# Designing a minibinder for the Grimontia multidrug resistance operon repressor

Target sequence: MASPLPFYLDDFLPYKLVKVAAHVSDSLARIYETEFGISRPEWRILASMGAKDGLNAKSLVTETSMDKVRVSRTLKVLEEKGLVVKVKDEADQRAAYLHLTEEGKGLYLTILPKAKAWESAMLDGISEKEYESFLRTLDALLEKSDADPARAIREP

Starting binder sequence: SKREELVELFKIFLKFVKKRFGPLSREELRELADEFIKFYAPEFGIDYEEIAKELYKIVEEEA

In silico complex, binder last:
Amino acid sequence: MASPLPFYLDDFLPYKLVKVAAHVSDSLARIYETEFGISRPEWRILASMGAKDGLNAKSLVTETSMDKVRVSRTLKVLEEKGLVVKVKDEADQRAAYLHLTEEGKGLYLTILPKAKAWESAMLDGISEKEYESFLRTLDALLEKSDADPARAIREP
Amino acid sequence: SKREELVELFKIFLKFVKKRFGPLSREELRELADEFIKFYAPEFGIDYEEIAKELYKIVEEEA
């Protein structure tokens, strides 16, 4: 039978990105889910807070690319685990800042080197130049996506 | 100082690993300290040999 249509799902940009992201994310999550009982959204928030001080829930939406509902729900879990604490602003009691607890900091300090070691293993056999070029391409795709390249195609 | 910051982070790390992974032998704690120093000291611009003796001393005092 003749092949009916030429379409290569594995090489179509959106499908390739989704597949790679899912497989890479699953591989990384084994560093912290099994040993430390930390879910993917929990690690996203912990990692963001370990890299920056003075975040609030609104900042986390931006930093993690997670929606507001998921950030709020994940923060509750992290507070229940004793890893994050909300501290009210003395000057404005409606404002709250988020801090890693001592336990949260210790966890972050323990997981981060393991996550970086995992990254080095994933990149074994890929040159530094090739990887840097790949990262620049990803950044370019983010910019192009925000600029709405499909607008010319949709318009009559 | 950056040195004081690194020492404070090490104390936090050490307390966590002892609580989470205890009981740990002196040798195991020293290995974890080595891994900590190798990963974090460069981020603070601190040489391994410069800080290792001080951090090993902390391991011994808290053992």
């Amino acid at each position: 039978m003749a092949s009916p249509l030429p379409f290569y799902l594995d090489d179509f940009l959106p499908y390739k990105l989704v597949k790679v992201a899912a497989h890479v994310s699953d591989s990384l999550a084994r560093i912290y889910e099994t040993e430390f009982g930390i879910s993917r959204p929990e690690w996203r928030i912990l990692a963001s807070m370990g890299a920056k001080d003075g975040l609030n829930a609104k900042s986390l939406v931006t930093e993690t690319s997670m929606d507001k509902v998921r950030v709020s729900r994940t923060l509750k879990v992290l507070e229940e685990k004793g890893l994050v604490v909300k501290v009210k602003d003395e000057a404005d009691q409606r404002a709250a800042y988020l801090h890693l607890t001592e336990e949260g900091k210790g966890l972050y300090l323990t997981i981060l080197p393991k996550a970086k070691a995992w990254e080095s293993a994933m990149l074994d056999g890929i040159s530094e130049k090739e990887y840097e070029s790949f990262l620049r391409t990803l950044d370019a795709l983010l910019e192009k996506s925000d600029a709405d390249p499909a607008r010319a195609i949709r318009e009559p | 100082s950056k040195r004081e910051e690194l020492v404070e982070l090490f104390k936090i790390f050490l307390k966590f690993v002892k609580k989470r992974f205890g009981p740990l032998s002196r040798e195991e704690l020293r290995e974890l300290a080595d891994e900590f120093i190798k990963f974090y000291a460069p981020e603070f611009g601190i040489d391994y040999e410069e800080i290792a003796k001080e951090l090993y001393k902390i391991v011994e005092e808290e053992a």

All structures and outcomes here are computed predictions, untested by experiment.

## Where the binder's two helices meet the target

Q: The binder's Phe21 rests on target Phe36, its Phe39 on Leu112, Pro113 and Lys116, and its Tyr40 on Leu109, Leu112 and Pro113. Following phenylalanine 21 to threonine, phenylalanine 39 to leucine and tyrosine 40 to lysine, how does binding compare?

A: It is predicted to be far worse than for the starting design, which remains the incumbent, or best so far. No reliable pose emerges, perhaps because three rings and Tyr40's hydrogen bond to the Leu109 backbone go together.

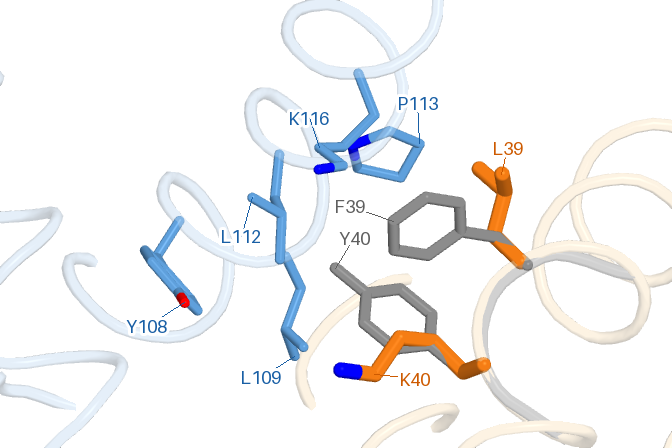
Tyrosine 40 to lysine and phenylalanine 39 to leucine, overlaid on the earlier pose near target Leu109 and Pro113, with old side chains gray, new ones orange and target residues blue. Throughout, dashed lines are the polar contacts of just the one model drawn; some don't hold up in repeat predictions, and the text doesn't count them.

Q: Binder Leu9 touches target Leu109, and binder Lys19 forms a salt bridge with Glu103. What happens with leucine 9 to alanine, lysine 19 to glutamate and phenylalanine 39 to histidine?

A: Predicted binding drops sharply, and the binder's placement is uncertain. Glutamate may repel Glu103, while the other replacements offer less nonpolar surface.

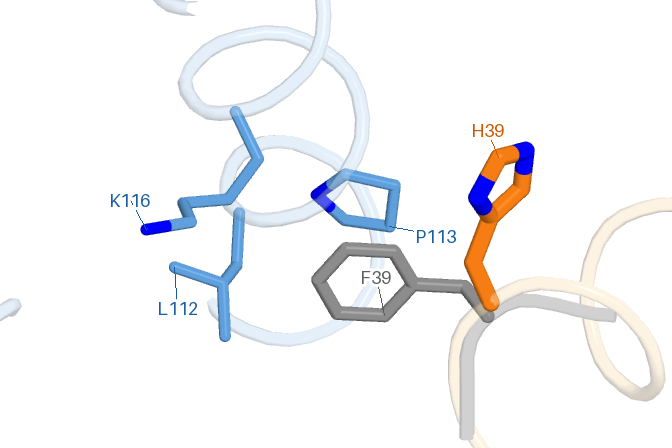
Phenylalanine 39 to histidine, overlaid on the earlier pose beside target Leu112, Pro113 and Lys116.

Q: Binder Phe16 lies against target Glu103, Gly106, Leu107 and Thr110, Arg20 hydrogen-bonds to the Glu35 backbone, and loop residue Leu24 has no lasting contact. Do phenylalanine 16 to tyrosine, arginine 20 to lysine, phenylalanine 21 to tyrosine and leucine 24 to glutamine strengthen or weaken binding?

A: They are predicted to strengthen it, making this variant the incumbent. Tyr16 also reaches target Phe36, Lys20 keeps the backbone bond while leaning on Glu35 and Phe36, and Tyr21 trades Phe36 for a hydrogen bond to Glu35. Gln24 stays clear. The fuller grip on this target loop probably helps, though no single replacement can be credited.

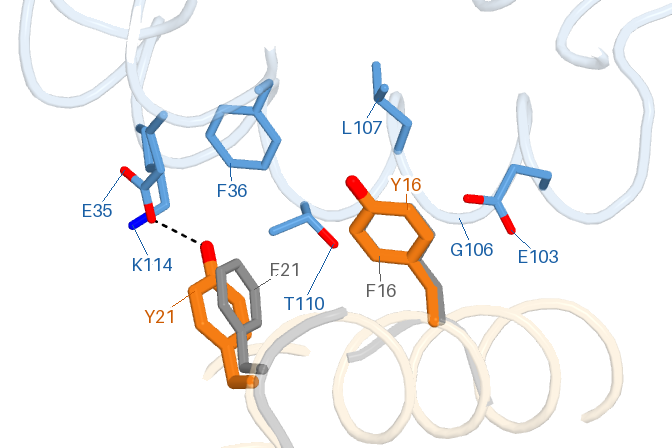
Phenylalanines 16 and 21 to tyrosine, near target Glu35, Phe36 and Gly106.

Q: Do leucine 9 to phenylalanine, tyrosine 16 to glutamine and tyrosine 21 to histidine, which alter contacts with target Leu109, Gly106 and Glu35, make a weaker binder?

A: Yes, a much weaker one is predicted, with no dependable pose. Glycine leaves room on a helix for a flat ring, which glutamine may fill poorly.

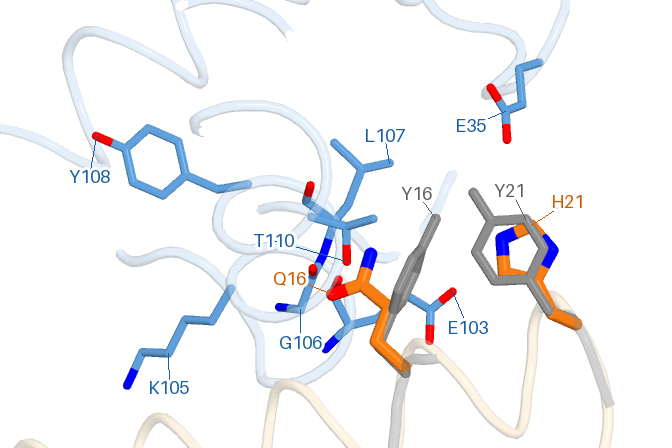
Tyrosine 16 to glutamine and tyrosine 21 to histidine, overlaid on the earlier pose near target Gly106 and Glu35.

## Around the target helix bearing Gly106

Q: Binder Ile12 touches target Glu102 and Lys105, and Phe13 covers Leu109 and Thr110. Can leucine 9 to methionine, isoleucine 12 to asparagine, phenylalanine 13 to valine and tyrosine 16 to asparagine out-bind the incumbent?

A: No, the prediction falls far short and settles on no clear complex. Much of the first helix's nonpolar face is probably lost.

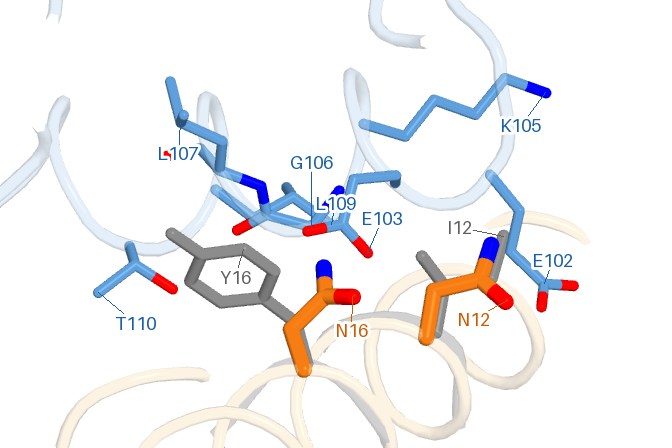
Tyrosine 16 and isoleucine 12 to asparagine, overlaid on the earlier pose near target Lys105 and Gly106.

Q: The binder's own Phe36 only grazes target Leu109, while Lys19 pairs with Glu103 and Phe39 sits on Pro113. Do lysine 19 to methionine, phenylalanine 36 to asparagine and phenylalanine 39 to histidine give a stronger binder?

A: No, it is modelled as far weaker, without a trustworthy pose. Methionine cannot form the salt bridge, and the polar replacements may loosen the second helix's packing.

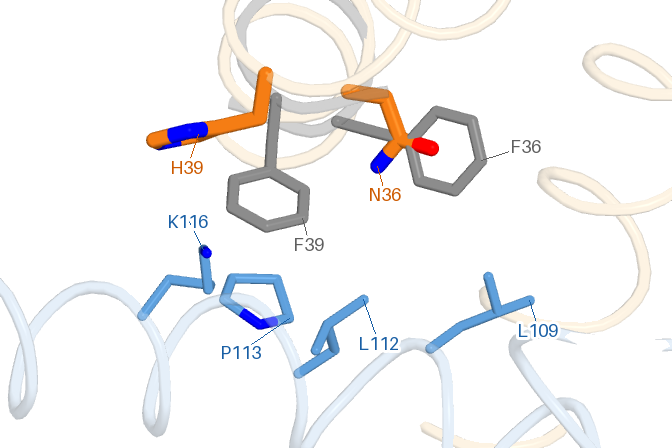
Phenylalanine 39 to histidine and phenylalanine 36 to asparagine, overlaid on the earlier pose near target Leu109 and Pro113.

Q: Binder Lys15 forms a salt bridge with target Glu102. How does binding compare after lysine 15 to tyrosine, tyrosine 16 to threonine, lysine 20 to leucine and phenylalanine 39 to valine?

A: It is computed to be far worse, and the pose is unresolved. Two positive charges facing glutamates disappear along with two rings, and either loss could matter.

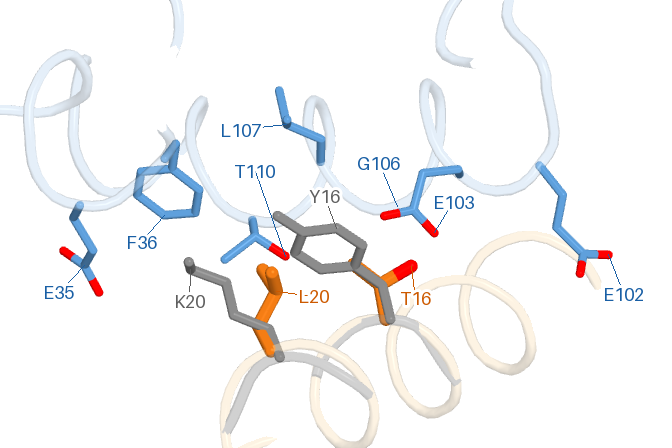
Tyrosine 16 to threonine and lysine 20 to leucine, overlaid on the earlier pose near target Gly106 and Glu35.

Q: Binder Phe13 covers target Leu109 and Thr110, Val17 brushes Thr110, and Glu28 makes no regular contact. What follows phenylalanine 13 to tyrosine, valine 17 to isoleucine and glutamate 28 to lysine?

A: Predicted binding increases, and this variant becomes the incumbent. Tyr13 and Ile17 keep the same partners and Lys28 gains none, so the contacts do not explain the improvement.

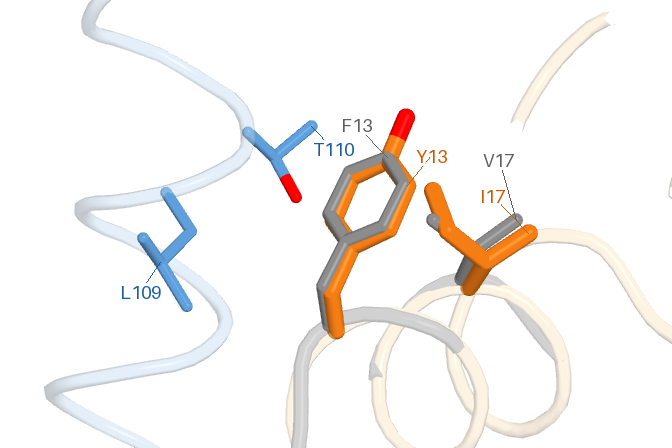
Phenylalanine 13 to tyrosine and valine 17 to isoleucine, beside target Leu109 and Thr110.

Q: Are isoleucine 12 to phenylalanine, beside target Glu102 and Lys105, and phenylalanine 36 to serine, near Leu109, predicted to strengthen or weaken binding?

A: They are predicted to weaken it greatly, leaving no convincing pose. A ring may crowd position 12, or binder Phe36 may support the fold despite its light target contact.

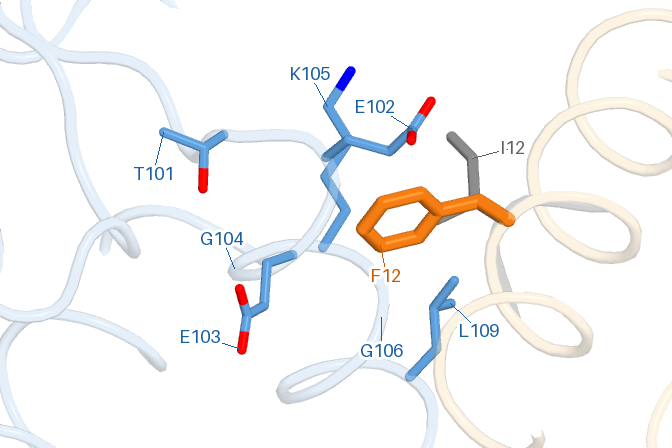
Isoleucine 12 to phenylalanine, overlaid on the earlier pose near target Glu102 and Lys105.

## The Pro113 patch and the acidic edge

Q: Do lysine 15 to valine, opposite target Glu102, plus phenylalanine 39 to tryptophan and tyrosine 40 to phenylalanine, both on the Pro113 patch, weaken the binder?

A: Yes, by a wide predicted margin. Val15 loses Glu102, Trp39 loses Leu112, and Phe40 keeps its packing but lacks the hydroxyl for the Leu109 backbone bond. Binder Phe36 now presses on Leu109, apparently without compensating.

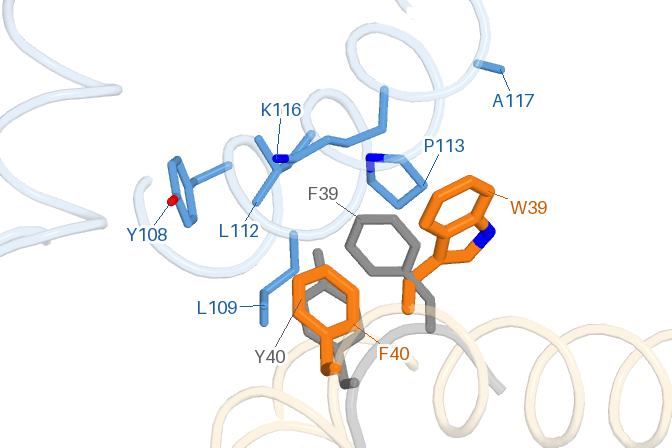
Tyrosine 40 to phenylalanine and phenylalanine 39 to tryptophan, near target Leu109, Leu112 and Pro113.

Q: Binder Tyr13 and Tyr16 both touch target Thr110, Lys20 holds Glu35, and Gln24 is free. Can tyrosine 13, tyrosine 16 and lysine 20 all to phenylalanine, with glutamine 24 to lysine, beat the incumbent?

A: No, predicted binding falls short. Phe13 loses Thr110, Phe16 keeps its neighbours, and Lys24 remains free. Phe20 still touches Glu35 and target Phe36 but drops the backbone bond, suggesting that this site prefers a hydrogen-bond donor.

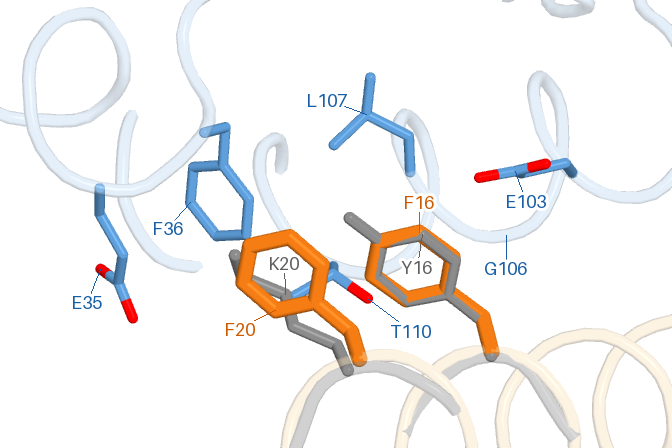
Tyrosine 16 and lysine 20 to phenylalanine, near target Gly106, Glu35 and Phe36.

Q: Binder Leu9, Tyr13 and Tyr40 all touch target Leu109. Do leucine 9 to histidine, tyrosine 13 to leucine and tyrosine 40 to tryptophan make a stronger binder?

A: No, it is expected to be far weaker. His9 shifts to Lys105, while Leu13 retains both partners. Trp40 gains Tyr108 but loses Pro113 and the backbone bond, so extra bulk seems a poor substitute for tyrosine's hydroxyl.

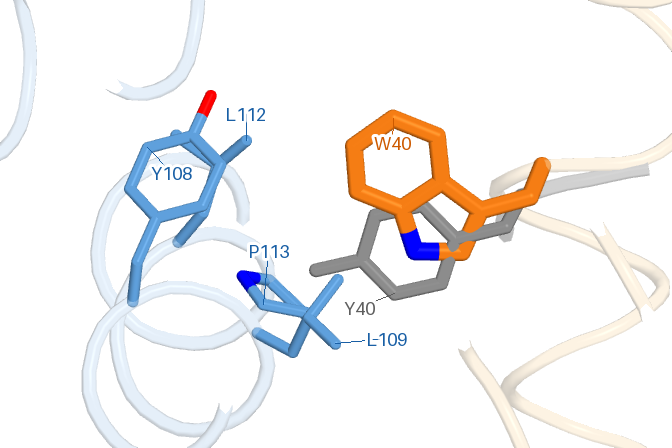
Tyrosine 40 to tryptophan, beside target Tyr108, Leu109, Leu112 and Pro113.

Q: How does the binder compare after lysine 19 to methionine, opposite target Glu103, and phenylalanine 39 to arginine, against Leu112, Pro113 and Lys116?

A: It is predicted to bind far worse, with no firm placement. A salt bridge is removed, and arginine may be repelled by Lys116.

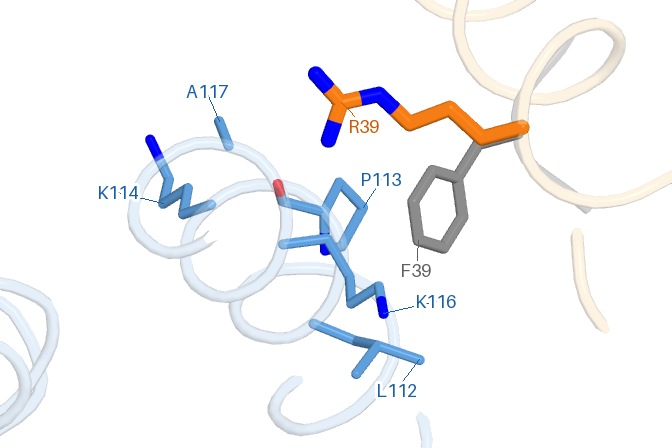
Phenylalanine 39 to arginine, overlaid on the earlier pose near target Pro113 and Lys116.

Q: What happens with lysine 15 to methionine and tyrosine 40 to leucine, where the binder meets target Glu102 and Leu109?

A: Computed binding decreases steeply, and the pose is doubtful. Neither nonpolar side chain can make its predecessor's polar bond, which may explain the loss.

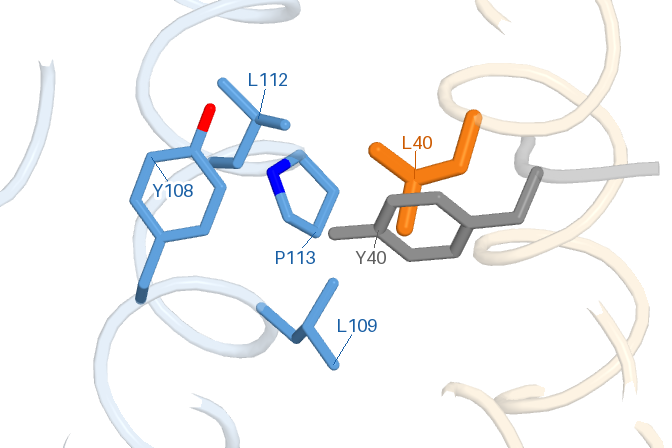
Tyrosine 40 to leucine, beside target Leu109, Leu112 and Pro113.

## Along the face from Lys105 to Lys116

Q: Binder Leu9 touches target Leu109, while Phe44 has no stable target contact. Do leucine 9 to aspartate and phenylalanine 44 to lysine strengthen or weaken binding?

A: They are predicted to strengthen it, and the variant becomes the incumbent. Asp9 keeps Leu109 and adds a salt bridge to Lys105, while binder Lys15 settles against Glu102. The new charge pair is a plausible cause, although Lys44 could contribute without touching the target.

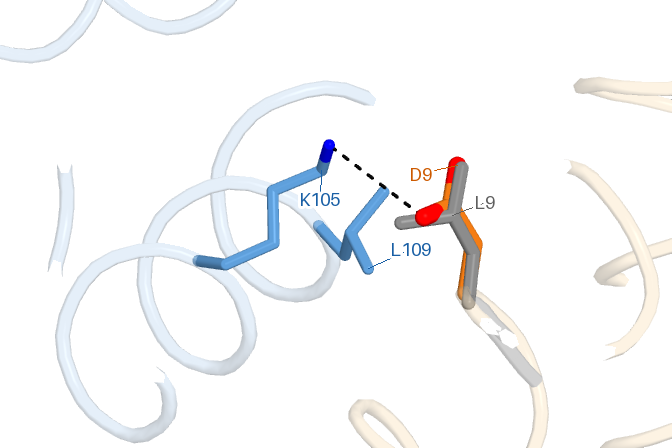
Leucine 9 to aspartate, beside target Lys105 and Leu109.

Q: Binder Tyr13, Lys19, Tyr21 and Phe39 meet target Thr110, Glu103, Glu35 and Pro113, respectively. Do tyrosine 13 to arginine, lysine 19 to leucine, tyrosine 21 to proline and phenylalanine 39 to aspartate weaken binding?

A: Yes, severely in the prediction, which yields no secure pose. Proline may distort the first helix, and aspartate probably suits Leu112 and Pro113 poorly despite the nearby Lys116.

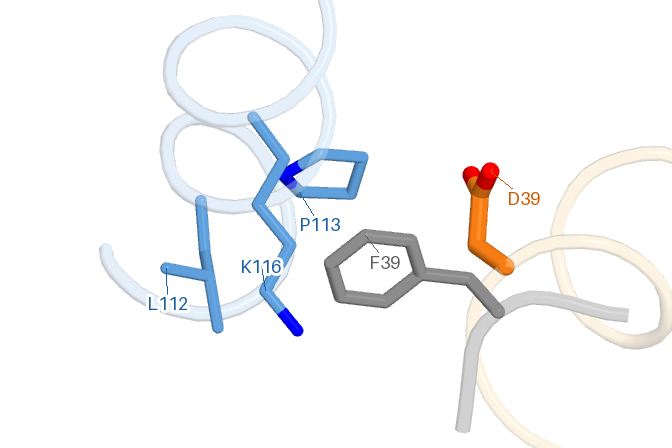
Phenylalanine 39 to aspartate, beside target Leu112, Pro113 and Lys116.

Q: Can tyrosine 16 to methionine, over target Gly106, and tyrosine 40 to methionine, over Leu109, out-bind the incumbent?

A: No, they are predicted to fall far short, with an uncertain pose. Flexible methionine probably cannot reproduce the flat rings' packing, and it has no hydroxyl.

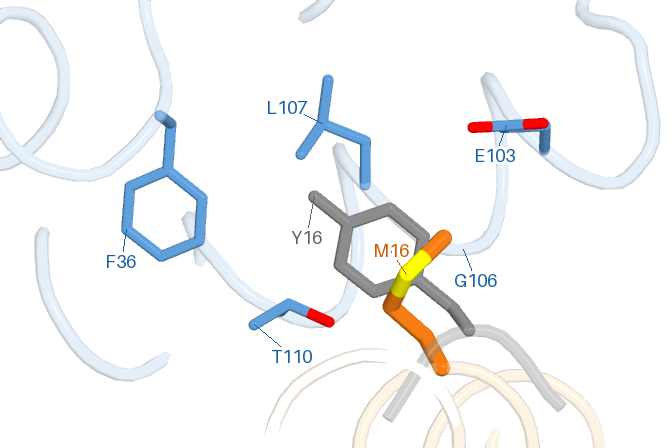
Tyrosine 16 to methionine, near target Phe36, Gly106 and Thr110.

Q: Do tyrosine 16 to phenylalanine, lysine 19 to threonine and phenylalanine 39 to asparagine, facing target Gly106, Glu103 and Pro113, give a stronger binder?

A: No, it is modelled as weaker. Phe16 keeps every neighbour, but Thr19 loses Glu103 and Asn39 retains only Pro113, which are likelier causes. Elsewhere, binder Lys20 stops packing against Glu35 and binder Phe36 gains packing on Leu109.

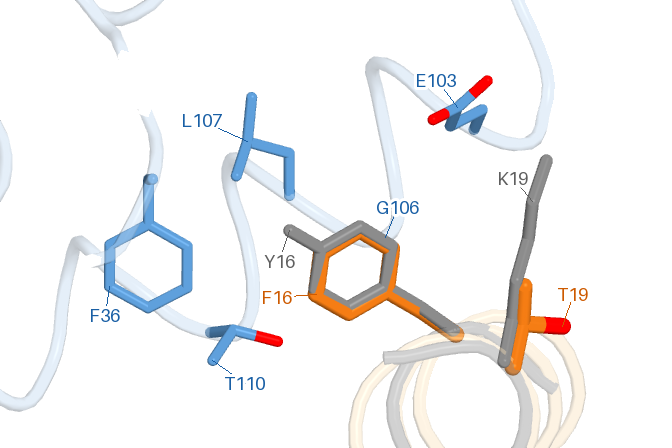
Tyrosine 16 to phenylalanine and lysine 19 to threonine, near target Glu103 and Gly106.

## What this target wants

The best design carries Asp9, Tyr13, Tyr16, Ile17, Lys20, Tyr21, Gln24, Lys28 and Lys44 as its replacements. It is predicted to bind far better than the start, with a confidently modelled interface.

Final binder sequence: SKREELVEDFKIYLKYIKKKYGPQSREKLRELADEFIKFYAPEKGIDYEEIAKELYKIVEEEA

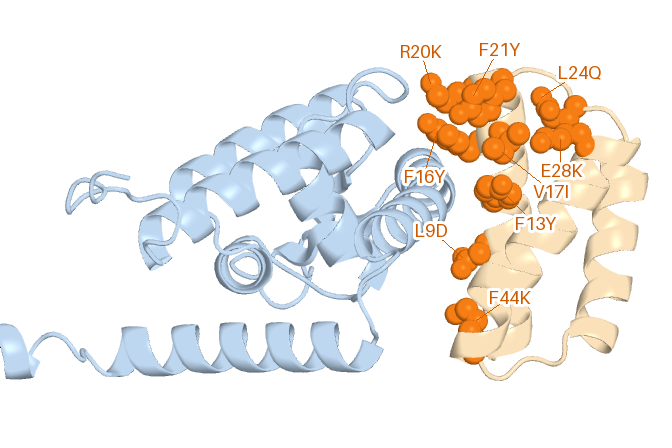
The whole final complex, with the target pale blue, the binder pale orange and side chains that differ from the start as orange spheres.

Because every variant combines replacements, individual preferences are inferences. The predictions favor binder rings along the target helix: tyrosine at 13 over Leu109 and Thr110, tyrosine at 16 over Gly106, phenylalanine at 39 on Leu112 and Pro113, and tyrosine at 40 bonded to the Leu109 backbone. Isoleucine at 12 and phenylalanine at 36 appear worth keeping.

Around these, they favor complementary polar groups: aspartate at 9 for target Lys105, lysines at 15 and 19 for Glu102 and Glu103, and lysine at 20 with tyrosine at 21 for Glu35. They disfavor combinations that remove those lysine charges, strip the ring from 16, or put anything else tried at 39 or 40, even the larger tryptophan.